# Mutations in a minibinder against a Bacillota XRE family transcriptional regulator

Target sequence: MSTVAETVKRILDEQGRTQAWVIEKMNLINPGLHMEKSKFSAIAVGKRKMSSDELLTFCMALEVSPDEFIKKHDREKEVV

Starting binder sequence: EDEEARRFFRRAVRAFYFFFEQLRNEGKTKEEIERELERLFNLIVRHFQTRFGYFSESLLEKLRKKFEEVLRRVEQ

The predicted pose of the binder on its target:
Amino acid sequence: MSTVAETVKRILDEQGRTQAWVIEKMNLINPGLHMEKSKFSAIAVGKRKMSSDELLTFCMALEVSPDEFIKKHDREKEVV
Amino acid sequence: EDEEARRFFRRAVRAFYFFFEQLRNEGKTKEEIERELERLFNLIVRHFQTRFGYFSESLLEKLRKKFEEVLRRVEQ
Repeated sequence: MSTVAETVKRILDEQGRTQAWVIEKMNLINPGLHMEKSKFSAIAVGKRKMSSDELLTFCMALEVSPDEFIKKHDREKEVV
Repeated sequence: EDEEARRFFRRAVRAFYFFFEQLRNEGKTKEEIERELERLFNLIVRHFQTRFGYFSESLLEKLRKKFEEVLRRVEQ
């Protein structure tokens, strides 16, 4: 299961937001994105990759840092 | 001053570093990383103006400096 999908679902649950709400917000922020419910649902269950534009727009819509999508353990090894 | 805009700036800076690392880990070329980070910068600027309804030149200048800092890491 994708850690992106798990993170998306966790953030929506924590904020009490529906997929419909965040999709609408994402399309307001980034009109060229054309996010749709079927595509977002596939991302949320790990069947479709979330592009950089989609991830950024999601983060802006929910006002969260993309750090939510980073595994700290892996980054610490890279710094050494 | 505007606390919401400063939080936006912090998240934007983290977004630059996050996407740089993501693109590098995906094996993107230097030019692809630069292009994607430029798209990110422009999207962030547009969103700031839409969300806050004003232009904060000082915050946008700080954001541009961070964007250039990330781009320098790509060039190395």

Nothing here was measured in a laboratory: every structure and every outcome is a computed prediction.

## The end of binder helix 1 and the contacts of helix 2

The first mutant, L23P, replaces a leucine in binder helix 1 that has no consistent contact with the target. The model indicates that it weakens the interface relative to the starting design, which remains the incumbent. The mutant has no reliable bound arrangement. Proline lacks a backbone amide hydrogen and tends to break helices, so it may distort the helix that presents binder Phe18 and Phe19 to the target.

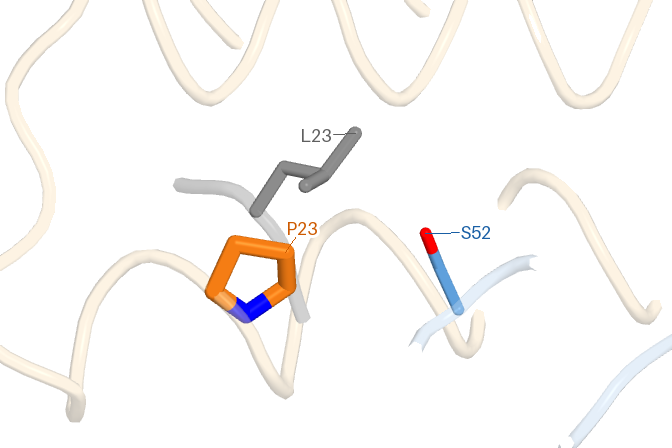
L23P near target Ser52, with the old side chain in gray, the new one in orange and target residues in blue. The close-ups each come from a single predicted structure, whose polar contacts are dashed; the discussion ignores those that don't recur across predictions.

H47Y changes a histidine in binder helix 2 that rests against target Ile29 and Met60. Modelled in complex with the target, this mutant appears to be a weaker binder and is not kept. Again the model cannot place the binder with confidence. Tyrosine is longer than histidine and has different hydrogen-bonding groups, so it may suit this surface less well.

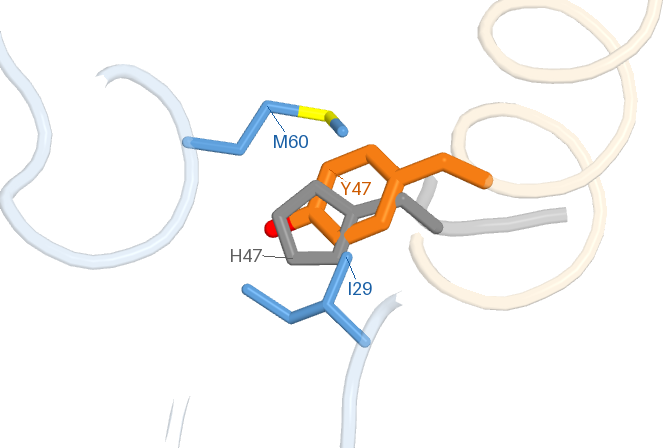
H47Y with target Ile29 and Met60.

R51S removes a helix 2 arginine that lies against target Glu63 and forms a salt bridge with it. The mutant is predicted to bind more loosely, and the incumbent stands. No dependable complex emerges, but serine is short and uncharged, so loss of the ion pair is a likely cause.

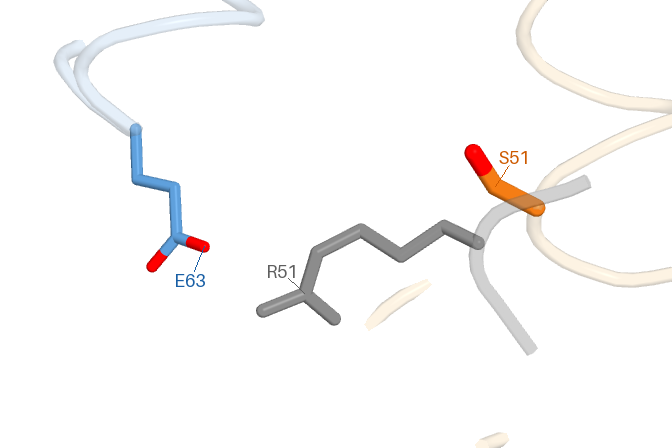
R51S with target Glu63.

Q22L/L43I alters both helices: binder Gln22 has no lasting target contact, while Leu43 packs against target Asn30 and Met60. The binder is now expected to engage the target far more readily, and this mutant becomes the incumbent. Leu22 only grazes target Ser52, whereas Ile43 settles against target Leu56, as does the neighbouring binder Ile44. Closer hydrophobic packing around Leu56 could explain the gain, although neither mutation can be credited separately.

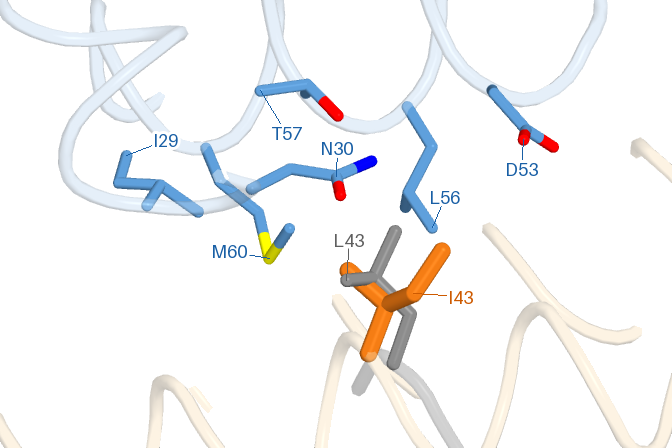
L43I with target Ile29, Asn30, Asp53, Leu56, Thr57 and Met60.

E26Q neutralizes a helix 1 glutamate that makes no persistent contact with the target. With this mutation, predicted binding goes up, and it is carried forward. Gln26 makes no persistent contact either, so direct interactions do not explain the result. Removing a negative charge might ease longer-range repulsion from the target's acidic residues.

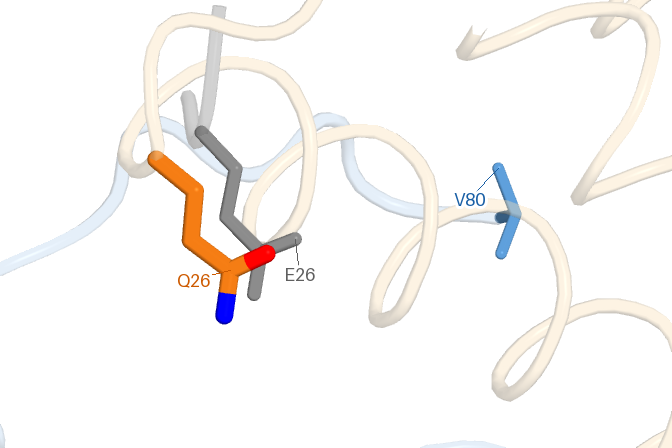
E26Q with target Val80.

L22M/R46S changes two marginal contacts, binder Leu22 with target Ser52 and binder Arg46 with target Asn30. Compared with the incumbent, the mutant is probably the weaker binder, and it is set aside. Met22 brushes Ser52 much as leucine does, while Ser46 no longer holds any target contact. The shorter side chain at 46, which also favors a helix less than arginine, may be responsible, but an effect of methionine cannot be excluded.

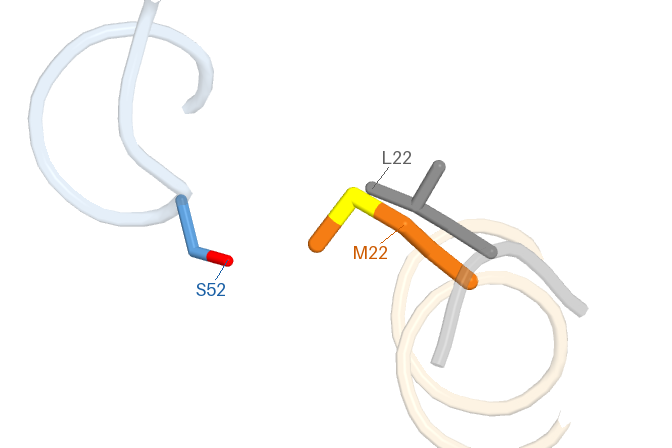
L22M with target Ser52.

## The target's Glu63 to Ile70 segment and the Leu56 patch

R11L/R39H/H47Y replaces binder Arg11, which lies along target Glu63 and Val64; Arg39, which forms a salt bridge with target Asp53; and His47, which contacts target Ile29 and Met60. The model reports a greatly weakened interface, and the mutant is dropped. Leu11 retains only Glu63, His39 hydrogen-bonds to Asp53, and Tyr47 keeps the histidine's partners. Elsewhere, binder Ala15 loses target Pro66 and binder Phe18 loses target Phe69. Removing positive charges beside acidic residues plausibly loosens the fit, though the mutations' shares are unresolved.

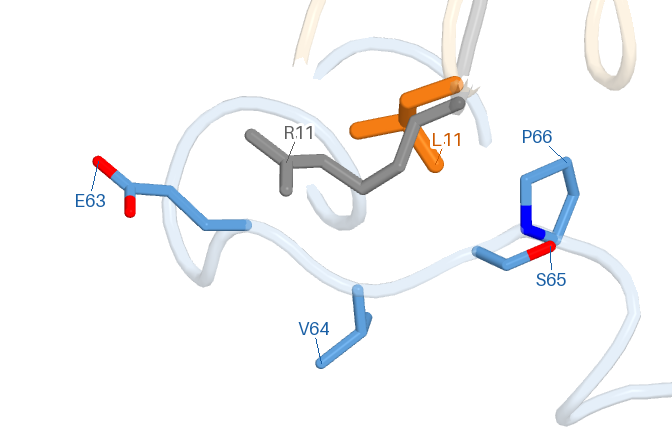
R11L with target Glu63, Val64, Ser65 and Pro66.

R11N changes only the arginine beside target Glu63 and Val64. In the modelled complex it seems a much weaker binder, so Arg11 stays. Asn11 makes only glancing contact with the target from Glu63 to Pro66, and binder Arg14 stops packing against target Asp67. A new salt bridge from binder Arg7 to Glu63 does not compensate. Position 11 appears to benefit from arginine's reach, its charge, or both.

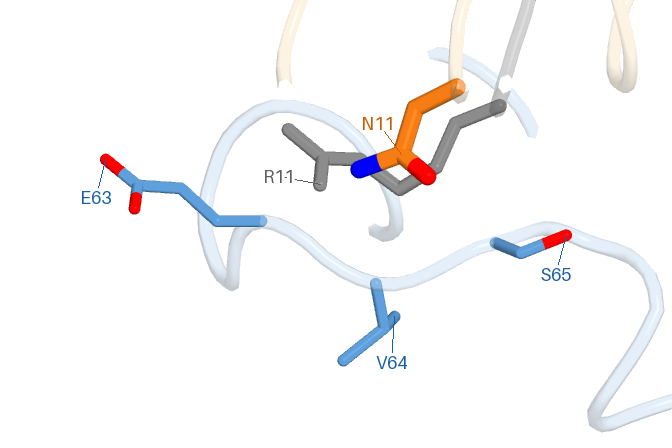
R11N with target Glu63, Val64 and Ser65.

F18V/R39K affects binder Phe18, which sits among target Leu55, Pro66, Phe69 and Ile70, and the Arg39 salt bridge to target Asp53. The prediction is for far looser binding, and neither mutation is retained. Lys39 preserves the salt bridge, but Val18 reaches only Pro66 and Ile70. Binder Phe8, Arg11 and Ala15 lose target Met60, Val64 and Pro66, respectively, while binder Phe19, Glu36 and Ile43 pick up target Pro66, Ser52 and Asn30. The likeliest reading, though not an isolated one, is that valine underfills a hydrophobic pocket and lets the binder shift.

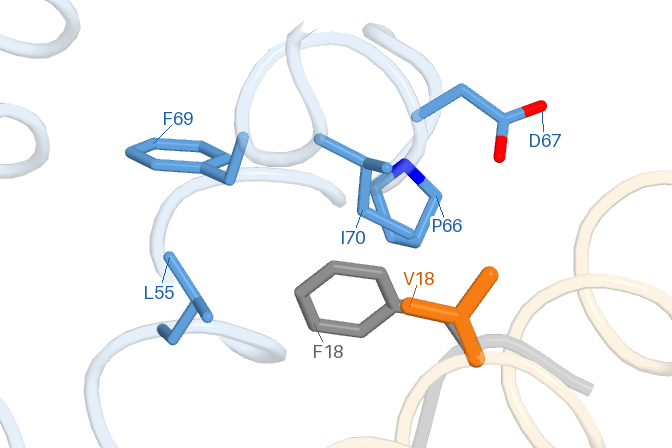
F18V with target Leu55, Pro66, Asp67, Phe69 and Ile70.

L22E/I43V changes binder Leu22, which grazes target Ser52, and Ile43, which rests on target Leu56. The binder is now computed to associate much less readily, and the incumbent is unchanged. Its position on the target becomes uncertain, leaving no contacts to interpret. Glutamate may bring unfavorable charge toward target Asp53, and valine offers Leu56 less nonpolar surface than isoleucine; either or both could matter.

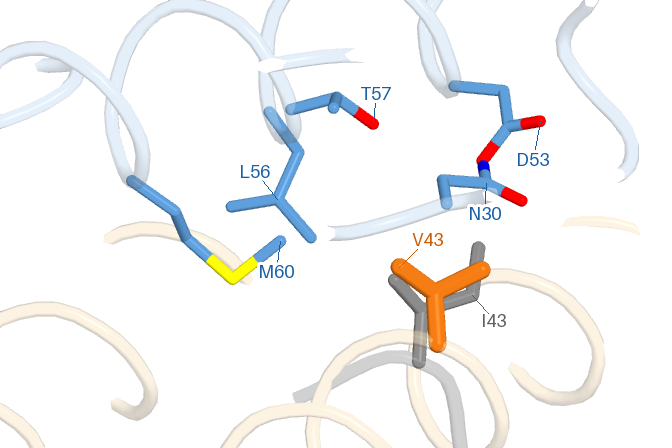
I43V with target Asn30, Asp53, Leu56, Thr57 and Met60.

## Around target Ser52 and Glu63

L23F/E61K/K62E combines a mutation in binder helix 1 with a charge swap in helix 3, all at residues without stable target contacts. When these mutations are made, computed binding rises, and all three pass into the new incumbent. Phe23 packs against target Ser52, while Lys61 and Glu62 stay clear of the target. The aromatic ring may extend the interface without disturbing the helix as proline presumably does, although the charge swap could contribute indirectly.

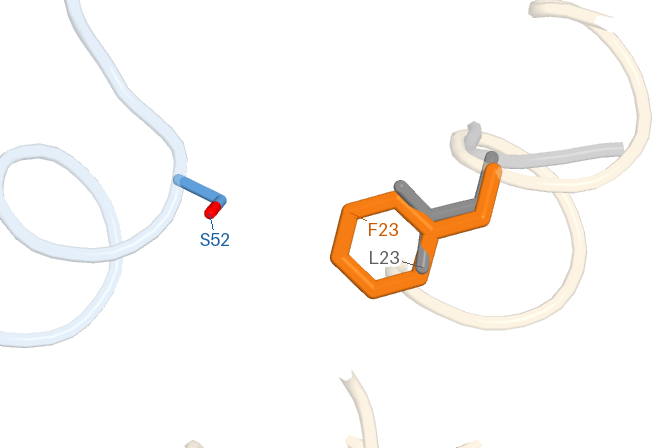
L23F with target Ser52.

R11L is next made alone, replacing an arginine that now lies along target Glu63, Val64 and Ser65. Against the incumbent, this mutant is likely the weaker binder, and arginine is retained. Leu11 contacts the same residues, though binder Leu40 loses its packing against target Ser52. Together with R11N, this suggests that packing alone is insufficient at position 11 and that positive charge near Glu63 helps.

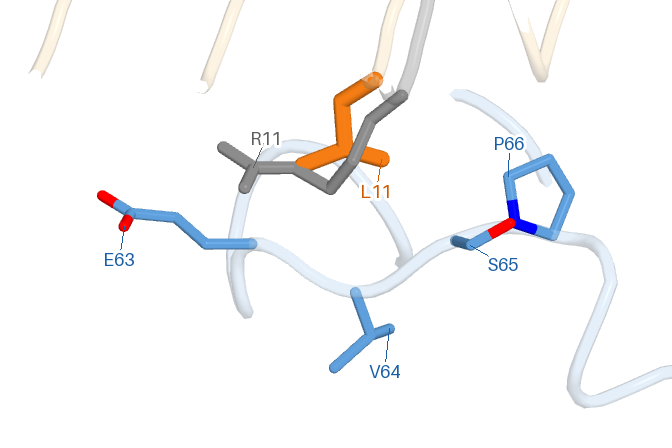
R11L with target Glu63, Val64, Ser65 and Pro66.

R11L/N25A/H47Y changes the same arginine, the noncontacting binder Asn25, and His47 beside target Ile29 and Met60. According to the model the interface weakens, and the mutant is not adopted. Leu11 keeps only Glu63, Tyr47 keeps only Ile29, and binder Arg46 loses a hydrogen bond to the Ile29 backbone. The target's C-terminal tail draws near: binder Ala25, Leu22 and Gln26 meet Glu76, and Leu22 also meets Val79. These additions apparently cannot offset two mutations that are each unfavorable alone.

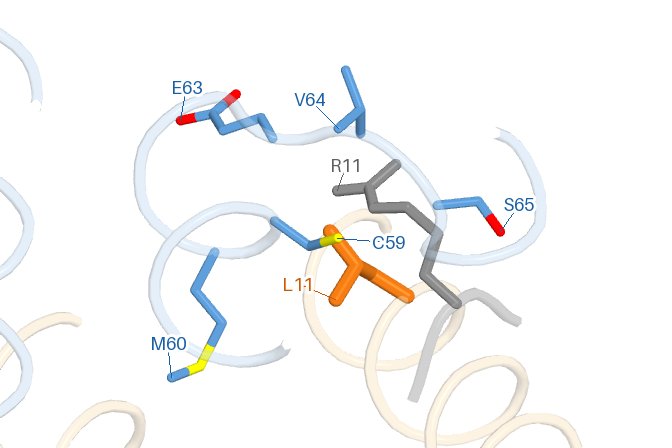
R11L with target Cys59, Met60, Glu63, Val64 and Ser65.

R11L/N25A/R39H again replaces Arg11, along target Glu63 to Ser65, and the noncontacting Asn25, this time with Arg39, the partner of target Asp53. The modelled mutant looks like a weaker binder and is discarded. Leu11 loses target Val64, Ala25 touches target Glu76, and His39 packs and hydrogen-bonds against Asp53. Binder Arg7 forms a salt bridge with Glu63, as in R11N, again without restoring predicted binding. R11L could account for the decline by itself.

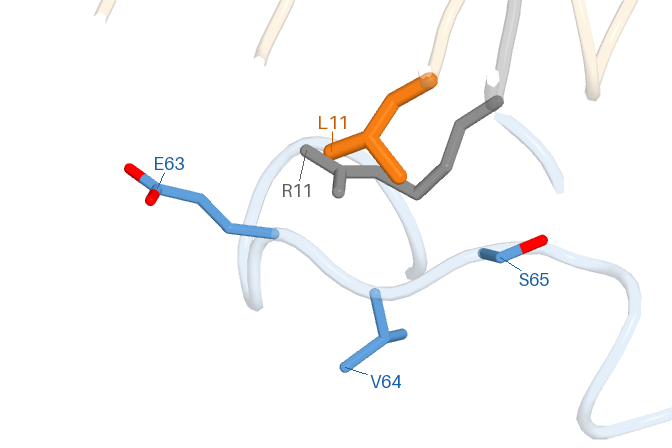
R11L with target Glu63, Val64 and Ser65.

## The rim near target Ser52 and Asp53

E3A/N25A/E36K replaces binder Glu3 and Asn25, neither in regular contact with the target, and Glu36, which skims target Ser52. The mutant is predicted to bind about as tightly as the incumbent, which stays in place. Neither alanine engages the target, and Lys36 likewise only skims Ser52. These peripheral positions seem tolerant, even of a charge reversal, unless opposing effects cancel.

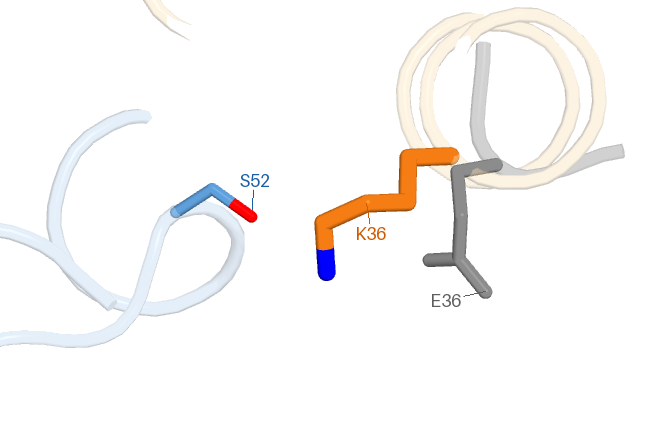
E36K with target Ser52.

N25A/E36K/R39H joins the mutations at noncontacting Asn25 and at Glu36, by target Ser52, to replacement of Arg39, paired with target Asp53. The binder is expected to engage the target about as before, so the mutations are not carried forward. His39 hydrogen-bonds to Asp53, and Lys36 lightly touches target Ser52 and Val80. Binder Ala25, Leu22 and Gln26 again reach the target's tail around Glu76 and Val79, with no evident net benefit. The Arg39 salt bridge thus appears replaceable in this setting, which points to position 11 as the main liability in R11L/N25A/R39H.

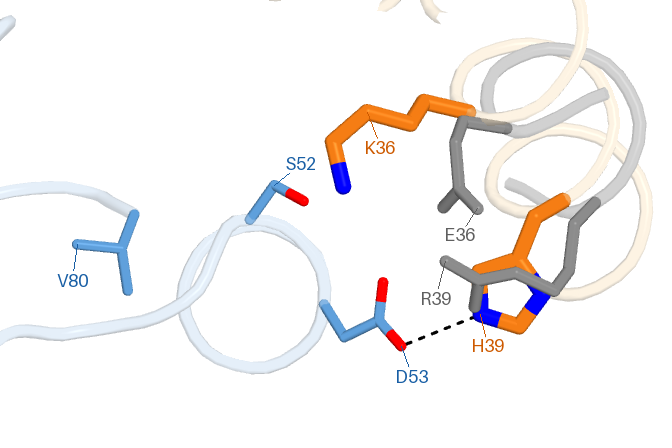
R39H and E36K with target Ser52, Asp53 and Val80.

## The target's Ile29 and Met60 surface

H47Y/F67L changes binder His47, against target Ile29 and Met60, and Phe67, a helix 3 residue with no sustained target contact. With these mutations, predicted binding goes down, and the incumbent is kept. Tyr47 has the same partners as histidine and Leu67 remains away from the target, so the contacts do not explain the loss. It agrees with the result for H47Y alone, although F67L might also disturb the binder's own packing.

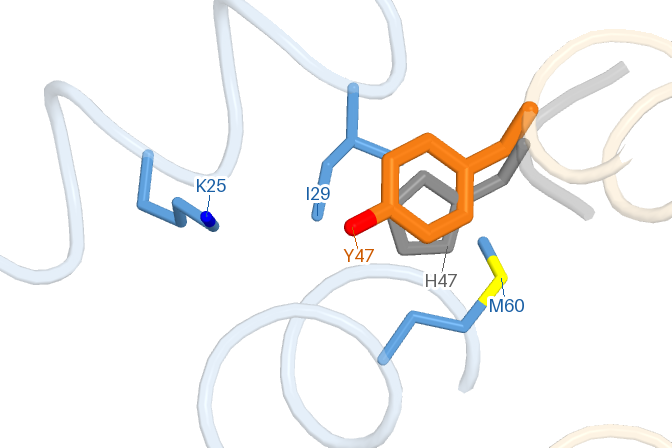
H47Y with target Lys25, Ile29 and Met60.

F8M/K30P/H47Y replaces binder Phe8, which contacts target Met60; Lys30, a noncontacting residue of helix 2; and His47, beside target Ile29 and Met60. Relative to the incumbent, this mutant is probably a weaker binder and is not taken up. Met8 moves to target Glu63, Pro30 makes no contact, and Tyr47 keeps its packing and adds a hydrogen bond to Glu63. Binder Arg11 gains a hydrogen bond to the Glu63 backbone, and binder Arg39 and Ile43 pack against target Asp53 and Asn30, but binder Phe18 loses target Phe69. The new interactions may be outweighed by poorer hydrophobic packing, and no single mutation can be blamed.

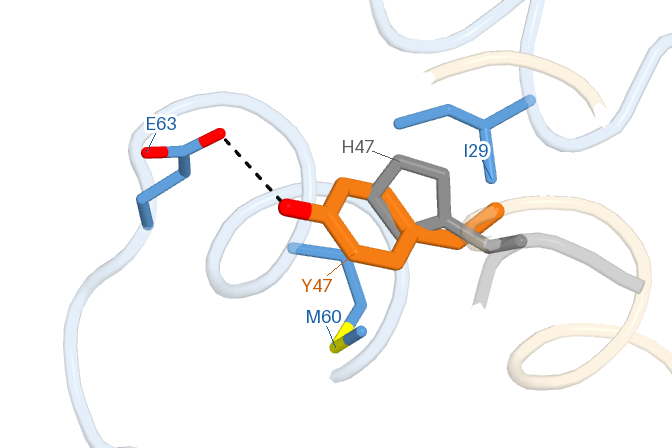
H47Y with target Ile29, Met60 and Glu63.

## The complete interface

The best design overall carries Q22L/L23F/E26Q/L43I/E61K/K62E. It is predicted to bind far better than the starting design, and its interface is modelled with confidence.

Final binder sequence: EDEEARRFFRRAVRAFYFFFELFRNQGKTKEEIERELERLFNIIVRHFQTRFGYFSESLLKELRKKFEEVLRRVEQ

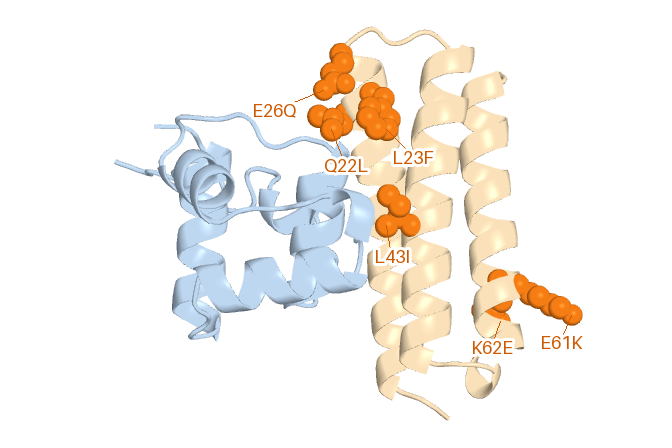
The final complex, with the target in pale blue, the binder in pale orange and side chains that differ from the start as orange spheres.

The predictions favor a well-filled hydrophobic center, supplied by binder helices 1 and 2. A large aromatic side chain at binder position 18 fits among target Leu55, Pro66, Phe69 and Ile70, with Ala15 alongside on Pro66. Binder Phe19, Leu40, Ile43 and Ile44 surround target Leu56, and Phe23 extends the packing at target Ser52. Binder Phe8 and His47 cover target Met60, with the histidine also meeting Ile29.

Around this center, the predictions favor long, positively charged side chains facing the target's acidic residues, most clearly binder Arg11 and Arg51 at Glu63. Binder Arg14 pairs with target Asp67, and Arg46 hydrogen-bonds to the backbone of target Ile29. Binder Arg39 pairs with target Asp53, although histidine is tolerated there alongside N25A/E36K. Neutral glutamine is preferred to glutamate at binder position 26.

On single-mutation evidence, the predictions disfavor leucine or asparagine at binder position 11, proline at 23, tyrosine at 47 and serine at 51. Valine at 18 or 43 and glutamate at 22 also look risky, though each appears only in combination. Added contacts with the target's C-terminal tail bring no clear predicted gain.